The target is an ester cyclase from unclassified Betaproteobacteria.

Target sequence: MSAEENKALVQRLYDEGLNRRDAAAAAAFYTPDAKNHGRTVGRAGMQKVFEGLFSAFPDFHYRIEEATAAGDRVVCKVTMTGTHLGRPTLPEVFSGMLAGVAPTGKAVRVLHFHSFRVSGGQISEHAAVRDDLGMMFQLGLVPRP

Starting minibinder sequence: MRVELTVRPVGLVPIRTDDDERYFRVFVVDVRAFEGDGVRPFERFFNVTPFEPDEPDDDPRAEVAEEIAEVFRRA

Predicted starting complex, target first:
């Protein structure tokens, strides 16, 4: 697929899956053996990741600020927003920062870069860098000096 | 587009959980991108990973950050 087709696929992942908080629809964009952060989790594993996000943040949303493609990869600069209203069904989401933490009721606005590899019209690899510390501060998880 | 990217450790951060405190390693990722004669706004990320005393002080996100930078360079 072309770089533009790959960007369109990722845009559809956001519009049709993630921003509708439809974990199964989002997972369907991934290959059966998809890797997340270098580990094979498969389509089923990606669905569990998404369920974890939405259970913690029922109003979860990604705004794409910019999408850039080269070869078989797409990178999205996104603003993640959500309100911390639940415990994640998968404690490992967000590097485990929410594991064992009562819902704070606080809203977050966090910058992420997401990287996707596309193979055969599906996403075969995903990873991200995030402003995790900013998220921790916004949620009040870190004692202030 | 020309991209300069660095990743380095900056320390530990505690969080309070239901039962105890847990610690996370904090890594700063600095991204600076150049487009034509201009420089895009500086972007800075603070990734965290769970702290385990017997594990290496490596940021697994460093490879992801370099992958991201390479996409920008090739675009």

All structures, and all verdicts on whether a mutation helped, hurt or preserved binding, were computed rather than measured.

The first mutant changed the binder's E to Q at position 43, F to M at 46 and V to M at 71. E43 had formed a salt bridge with target K77, F46 had paired its backbone with target D132 and L133, and V71 had rested against target T68, A69, R73 and V75. Predicted binding was weaker, so the starting sequence remained the working design. M46 kept the pairing, but Q43 lost the bridge and M71 left T68 and A69. Either loss could have contributed.

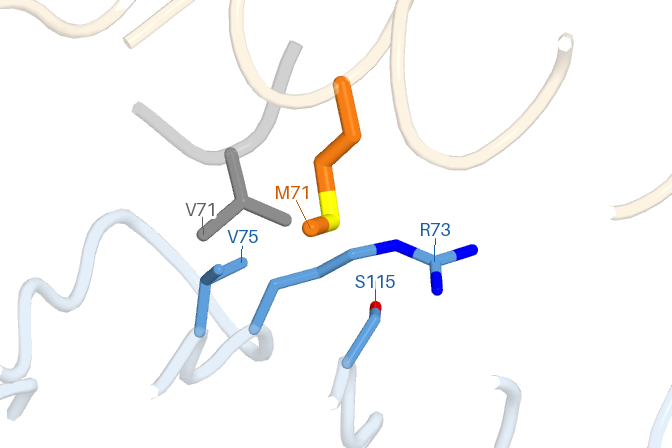
V to M at position 71 near target R73, V75 and S115, with the old binder laid onto the new pose, the old side chain gray, the new one orange and target residues blue. Throughout, dashed lines are the polar contacts of just the one model drawn; a bond that most other predictions lack is treated as absent in the text.

Next came T to S at position 17 and F to L at 45. The binder's T17 had only grazed the target's A99–V101 loop, while F45 lay against target L111, F113, V129 and R130. Predicted affinity was essentially unchanged, and neither mutation was kept. L45 held the same neighbors and added D131, suggesting that this patch did not require a ring.

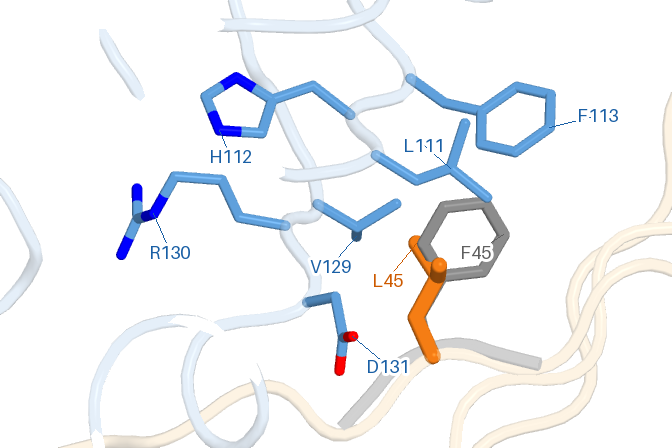
F to L at position 45 beside target L111, F113 and V129–D131.

Another mutant combined F to H at position 46 with N to V at 47. F46 had paired with the target backbone and touched L133; N47 had touched target V129 and hydrogen-bonded to the R130 backbone. This mutant was predicted to bind more tightly and became the working design. H46 preserved the pairing, while V47 kept only the V129 contact. Valine's preference for strands may have steadied this segment, though neither mutation was tested alone.

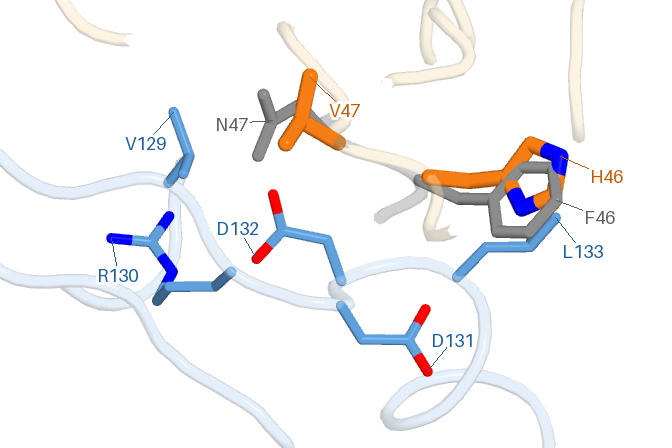
F to H at position 46 and N to V at 47 along target V129–L133.

R to G at position 22, R to E at 40 and R to Y at 61 followed. R22 had hydrogen-bonded to the target backbone at G96 and A99, R40 had bridged to target E66, and R61 had touched target V129 near R130. Predicted binding was far weaker, and the mutant was dropped. No reliable complex emerged. Losing R22's hydrogen bonds or placing an acid opposite E66 were plausible causes.

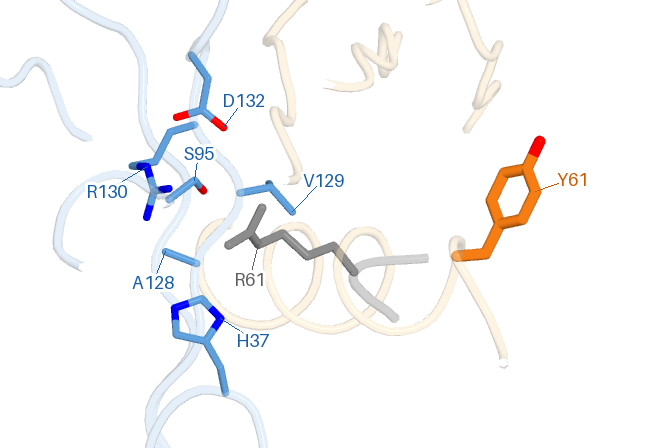
R to Y at position 61, laid onto the earlier pose near target H37, S95, V129 and R130.

The next mutant carried R to Q at position 22, F to E at 24 and R to S at 74. Beside R22's hydrogen bonds, F24 had covered target G96, M97 and M136; R74 only skimmed target A70. Predicted affinity was much lower, and the working design stood. The binding arrangement was uncertain, but a charge facing the methionines would probably be costly, as might shortening residue 22.

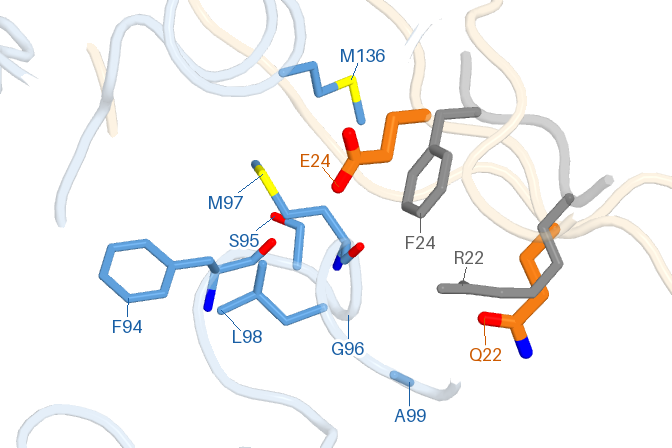
F to E at position 24 and R to Q at 22, laid onto the earlier pose near target G96, M97, A99 and M136.

R to W at position 16 was paired with R to Y at 74. R16 had hydrogen-bonded to the target backbone at G140 and L141 and touched P143, whereas R74 was peripheral. The pair was predicted to impair binding severely and was discarded. With no dependable placement, the cause stayed open, although tryptophan may have been too bulky beside that target loop.

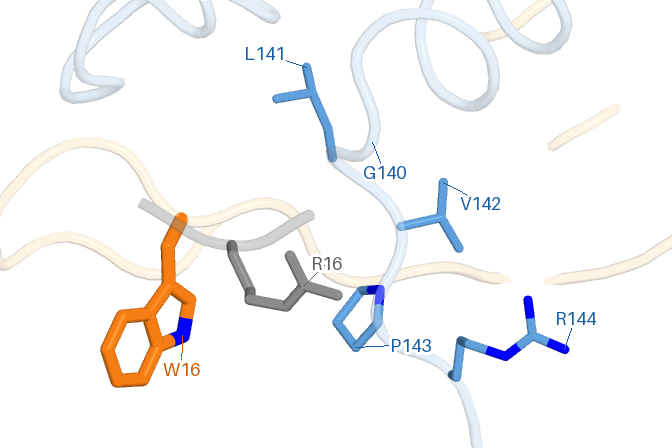
R to W at position 16, laid onto the earlier pose beside target G140–R144.

Then came R to L at position 16, D to E at 18 and E to W at 43. R16 had held the target's G140–P143 stretch, D18 had engaged target R87, G100 and A102, and E43 had bridged to target K77. Predicted binding stayed about level, and the working design was retained. L16 preserved the backbone pairing with L141, E18 still reached R87, and W43 lay against K77 and F113. That added surface may have offset the lost bridge.

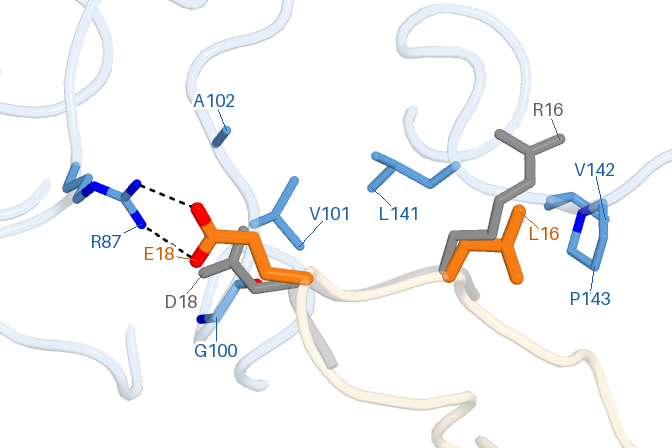
D to E at position 18 and R to L at 16 near target R87, G100–A102 and L141–P143.

V to I at position 13 accompanied F to H at 24. V13 had nestled against target L133, M136 and V142, and F24 against target G96, M97 and M136. The mutant was predicted to bind much more weakly and was set aside. I13 retained only V142. H24 hydrogen-bonded to the S95 backbone but left G96 and M97, and binder residues 14–16 lost contacts too. The hydrophobic cluster seemed sensitive to shape and polarity.

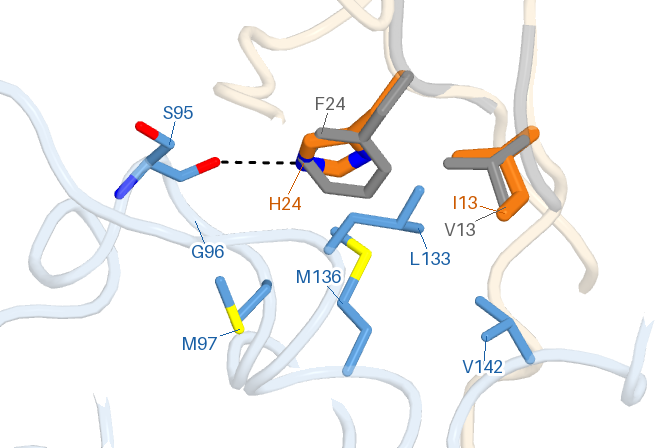
F to H at position 24 and V to I at 13 among target S95–M97, L133, M136 and V142.

The following mutations were R to I at position 16 and E to Y at 67. R16 had paired with target L141, while E67 had bridged to target R73 and hydrogen-bonded to S115. Predicted affinity was far lower, so both were left behind. I16 had no lasting contact, and Y67 exchanged its old partners for target E125 and A127. Since leucine had been tolerated at 16, isoleucine's branching or the lost bridge seemed likelier causes than arginine's absence.

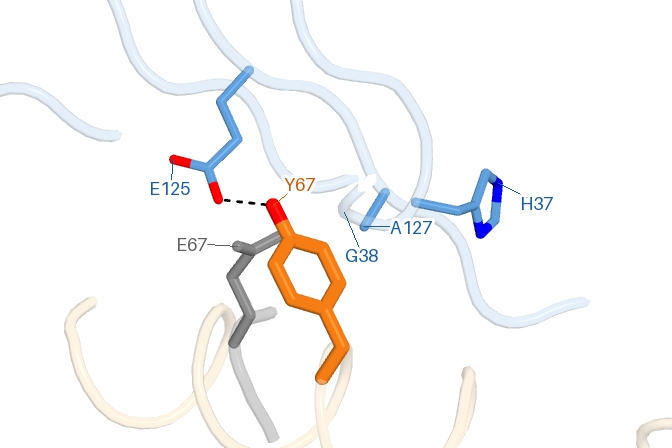
E to Y at position 67 near target H37, E125 and A127, with the old binder laid onto the new pose.

D to L at position 18 was combined with V to L at 48. D18 had bridged to target R87; V48 had touched target D132 and M136, with backbone hydrogen bonds to S95 and D132. Predicted affinity hardly moved, and neither was adopted. L18 kept its backbone bond to G100 without the bridge, which therefore appeared dispensable. L48 reached M97 and L133, but it and the binder's V13 both left M136, perhaps cancelling any gain.

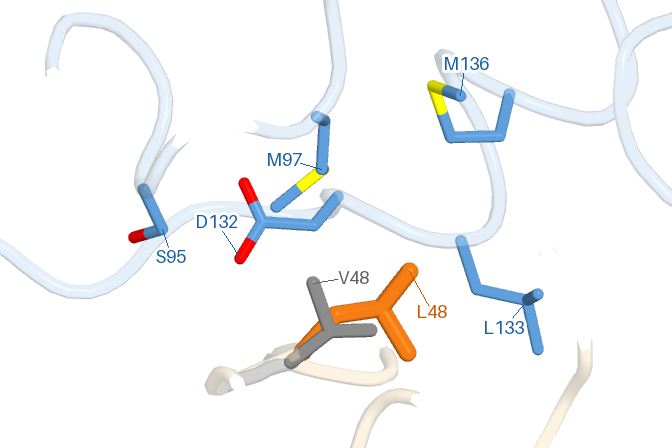
V to L at position 48 among target S95, M97, D132, L133 and M136.

P to L at position 41 was then tried with F to L at 45. P41 had made no consistent contact, while F45 occupied the target's L111, F113, V129 and R130 patch. Predicted binding was stronger, and this became the working design. L41 reached target K77 and F113, L45 again added D131, and the binder's E43 settled against K77 and L111. Because L45 had appeared in a neutral mutant, the gain probably involved L41's new hydrophobic contact, alone or together with L45.

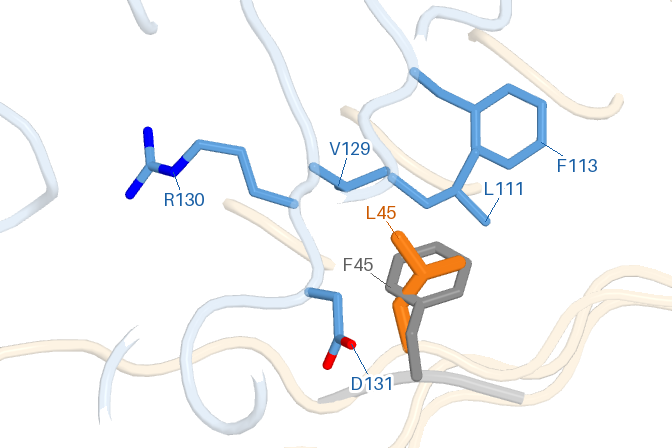
F to L at position 45 against target L111, F113 and V129–D131.

A further mutant changed V to S at position 47, V to N at 48 and E to Q at 67. V47 had lightly brushed target V129, V48 had met target S95, D132 and M136, and E67 had bridged to target R73. Predicted binding was much weaker, and the mutations were rejected. N48 lost the backbone hydrogen bonds and M136, while Q67 kept only an uncharged interaction with R73. Polar replacements may also have unsettled the binder's strand.

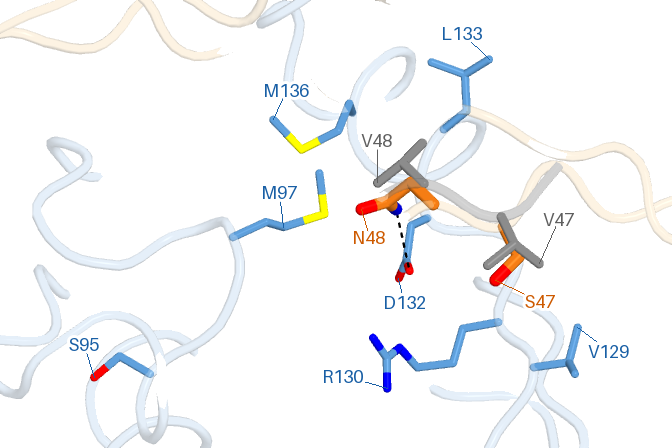
V to N at position 48 and V to S at 47 near target M97, V129, D132 and M136.

H to R at position 46 came with E to F at 67. H46 had paired with target D132 and L133, and E67 had engaged target R73 and S115. This mutant was predicted to bind more weakly and was not kept. R46 gained a salt bridge to target D131, and F67 spread over S115 and A127–V129, but R73 was abandoned and the binder's R61 left target H37. The new contacts apparently did not repay those losses.

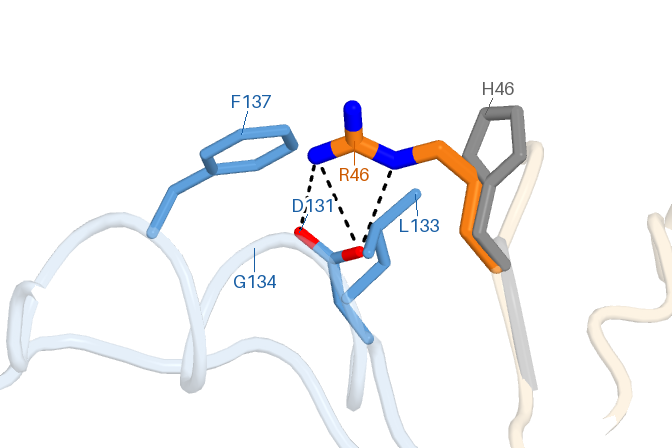
H to R at position 46 near target D131, L133 and F137.

E to P at position 43 and F to L at 72 came next. E43 had touched target K77, L111 and F113; F72 had covered target T68, V75 and F113. Predicted affinity was lower, leaving the working design in place. P43 retained only L111 and L72 only T68, and the binder's L41 also disengaged. Proline may have distorted the strand, and leucine probably covered too little of the target's sheet.

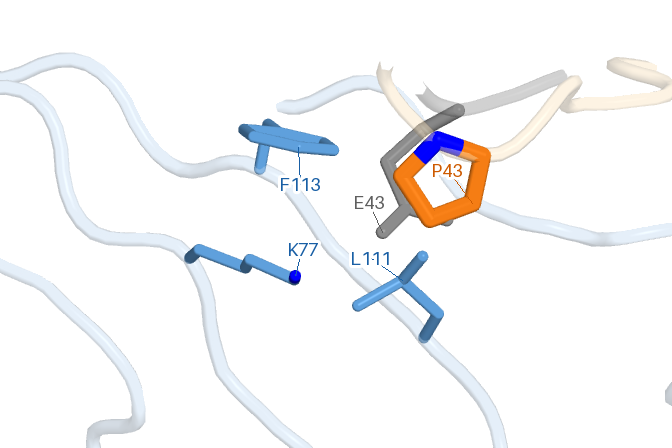
E to P at position 43 beside target K77, L111 and F113.

Another mutant brought T to A at position 17, V to I at 31 and V to A at 48. T17 had touched target G100, V31 had no stable partner, and V48 lay against target D132 and M136. The combination was predicted to improve binding and became the working design. A17 made only glancing contact, I31 reached target F113, and A48 kept valine's contacts and backbone hydrogen bonds. Extra coverage of F113 or an easier fit at 48 could explain the gain.

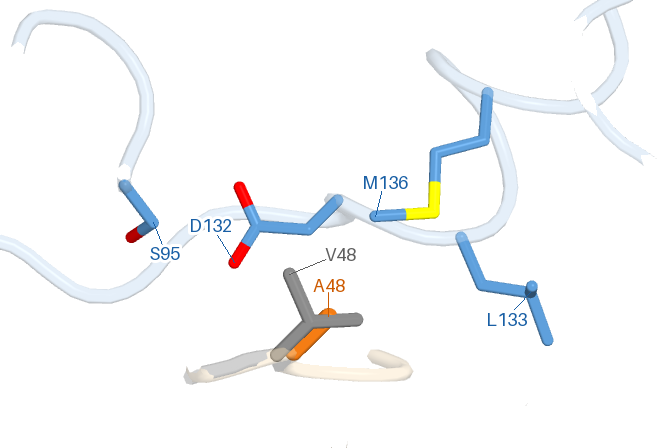
V to A at position 48 among target S95, D132, L133 and M136.

P to E at position 14, R to M at 22 and E to M at 43 were tested together. P14 had rested on target P143, R22 had bonded to the target's G96 and A99 backbone, and E43 had bridged to target K77. Predicted binding was weaker, and none was retained. E14 left P143, M22 touched only M97, and M43 only F113. Methionine could supply neither the hydrogen bonds nor the charge, which likely contributed.

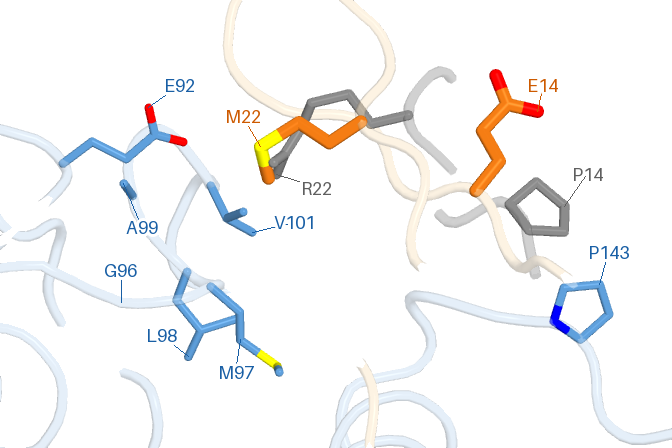
R to M at position 22 and P to E at 14 near target G96, M97, A99 and P143.

P to D at position 60 was joined by V to A at 64. P60 had no regular partner, whereas V64 sat against target A127, A128 and V129. Predicted affinity was lower, and the mutant was dropped. Neither new residue held a contact, and the binder's E67 lost its bond to target S115. Alanine was probably too short to seat the helix.

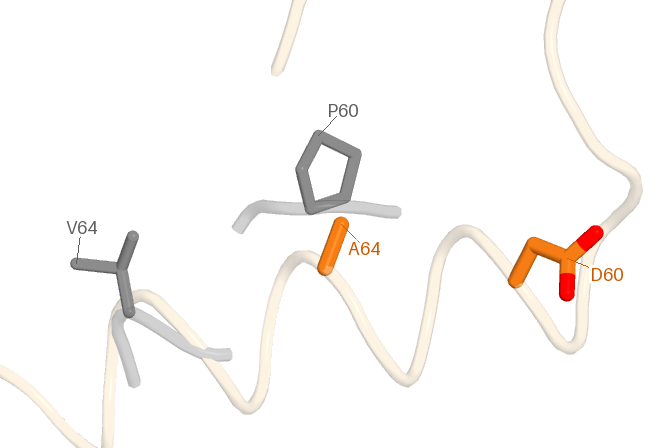
V to A at position 64 and P to D at 60, with the old binder laid onto the new pose and no target residue close enough to draw.

The best design overall carried A17, I31, L41, L45, H46, V47 and A48. It was predicted to bind far more tightly than the start, with a confidently modelled interface.

Final sequence: MRVELTVRPVGLVPIRADDDERYFRVFVVDIRAFEGDGVRLFERLHVATPFEPDEPDDDPRAEVAEEIAEVFRRA

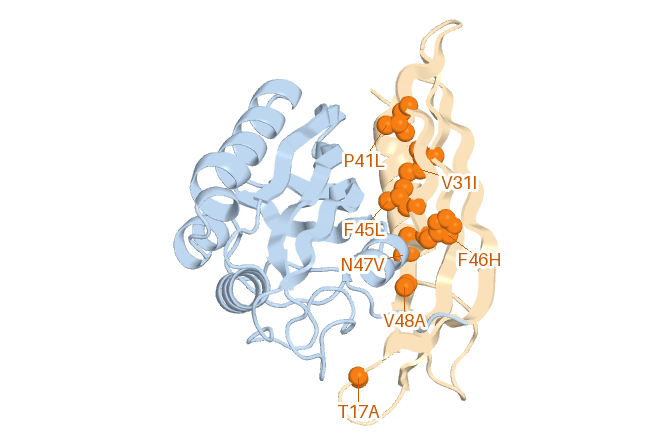
The final complex, with the target pale blue, the binder pale orange and side chains that differ from the start as orange spheres.

Although mutations were always tested in groups, the predictions favored hydrophobic coverage of two target regions. Around target F113, V75 and V129, the binder did best with aliphatic residues at 31, 41, 45, 64, 68 and 71 and phenylalanine at 72. Around target M97, L133, M136 and L141, it relied on V13, I15 and F24. Between them, the favored strand carried H46, V47 and a small nonpolar residue at 48, preserving backbone pairing with target D132 and L133.

The predictions also favored binder R22 against the target's G96–A99 backbone, an acid at 67 facing target R73, and a residue at 43 that stayed in contact with target K77. Binder position 16 accepted arginine or leucine, both of which kept the pairing with target L141, and 18 was tolerant. They disfavored combinations that put polar residues at 24 or 48, shrank 64 or 72, replaced R22 or E67, or turned R40 into an acid opposite target E66.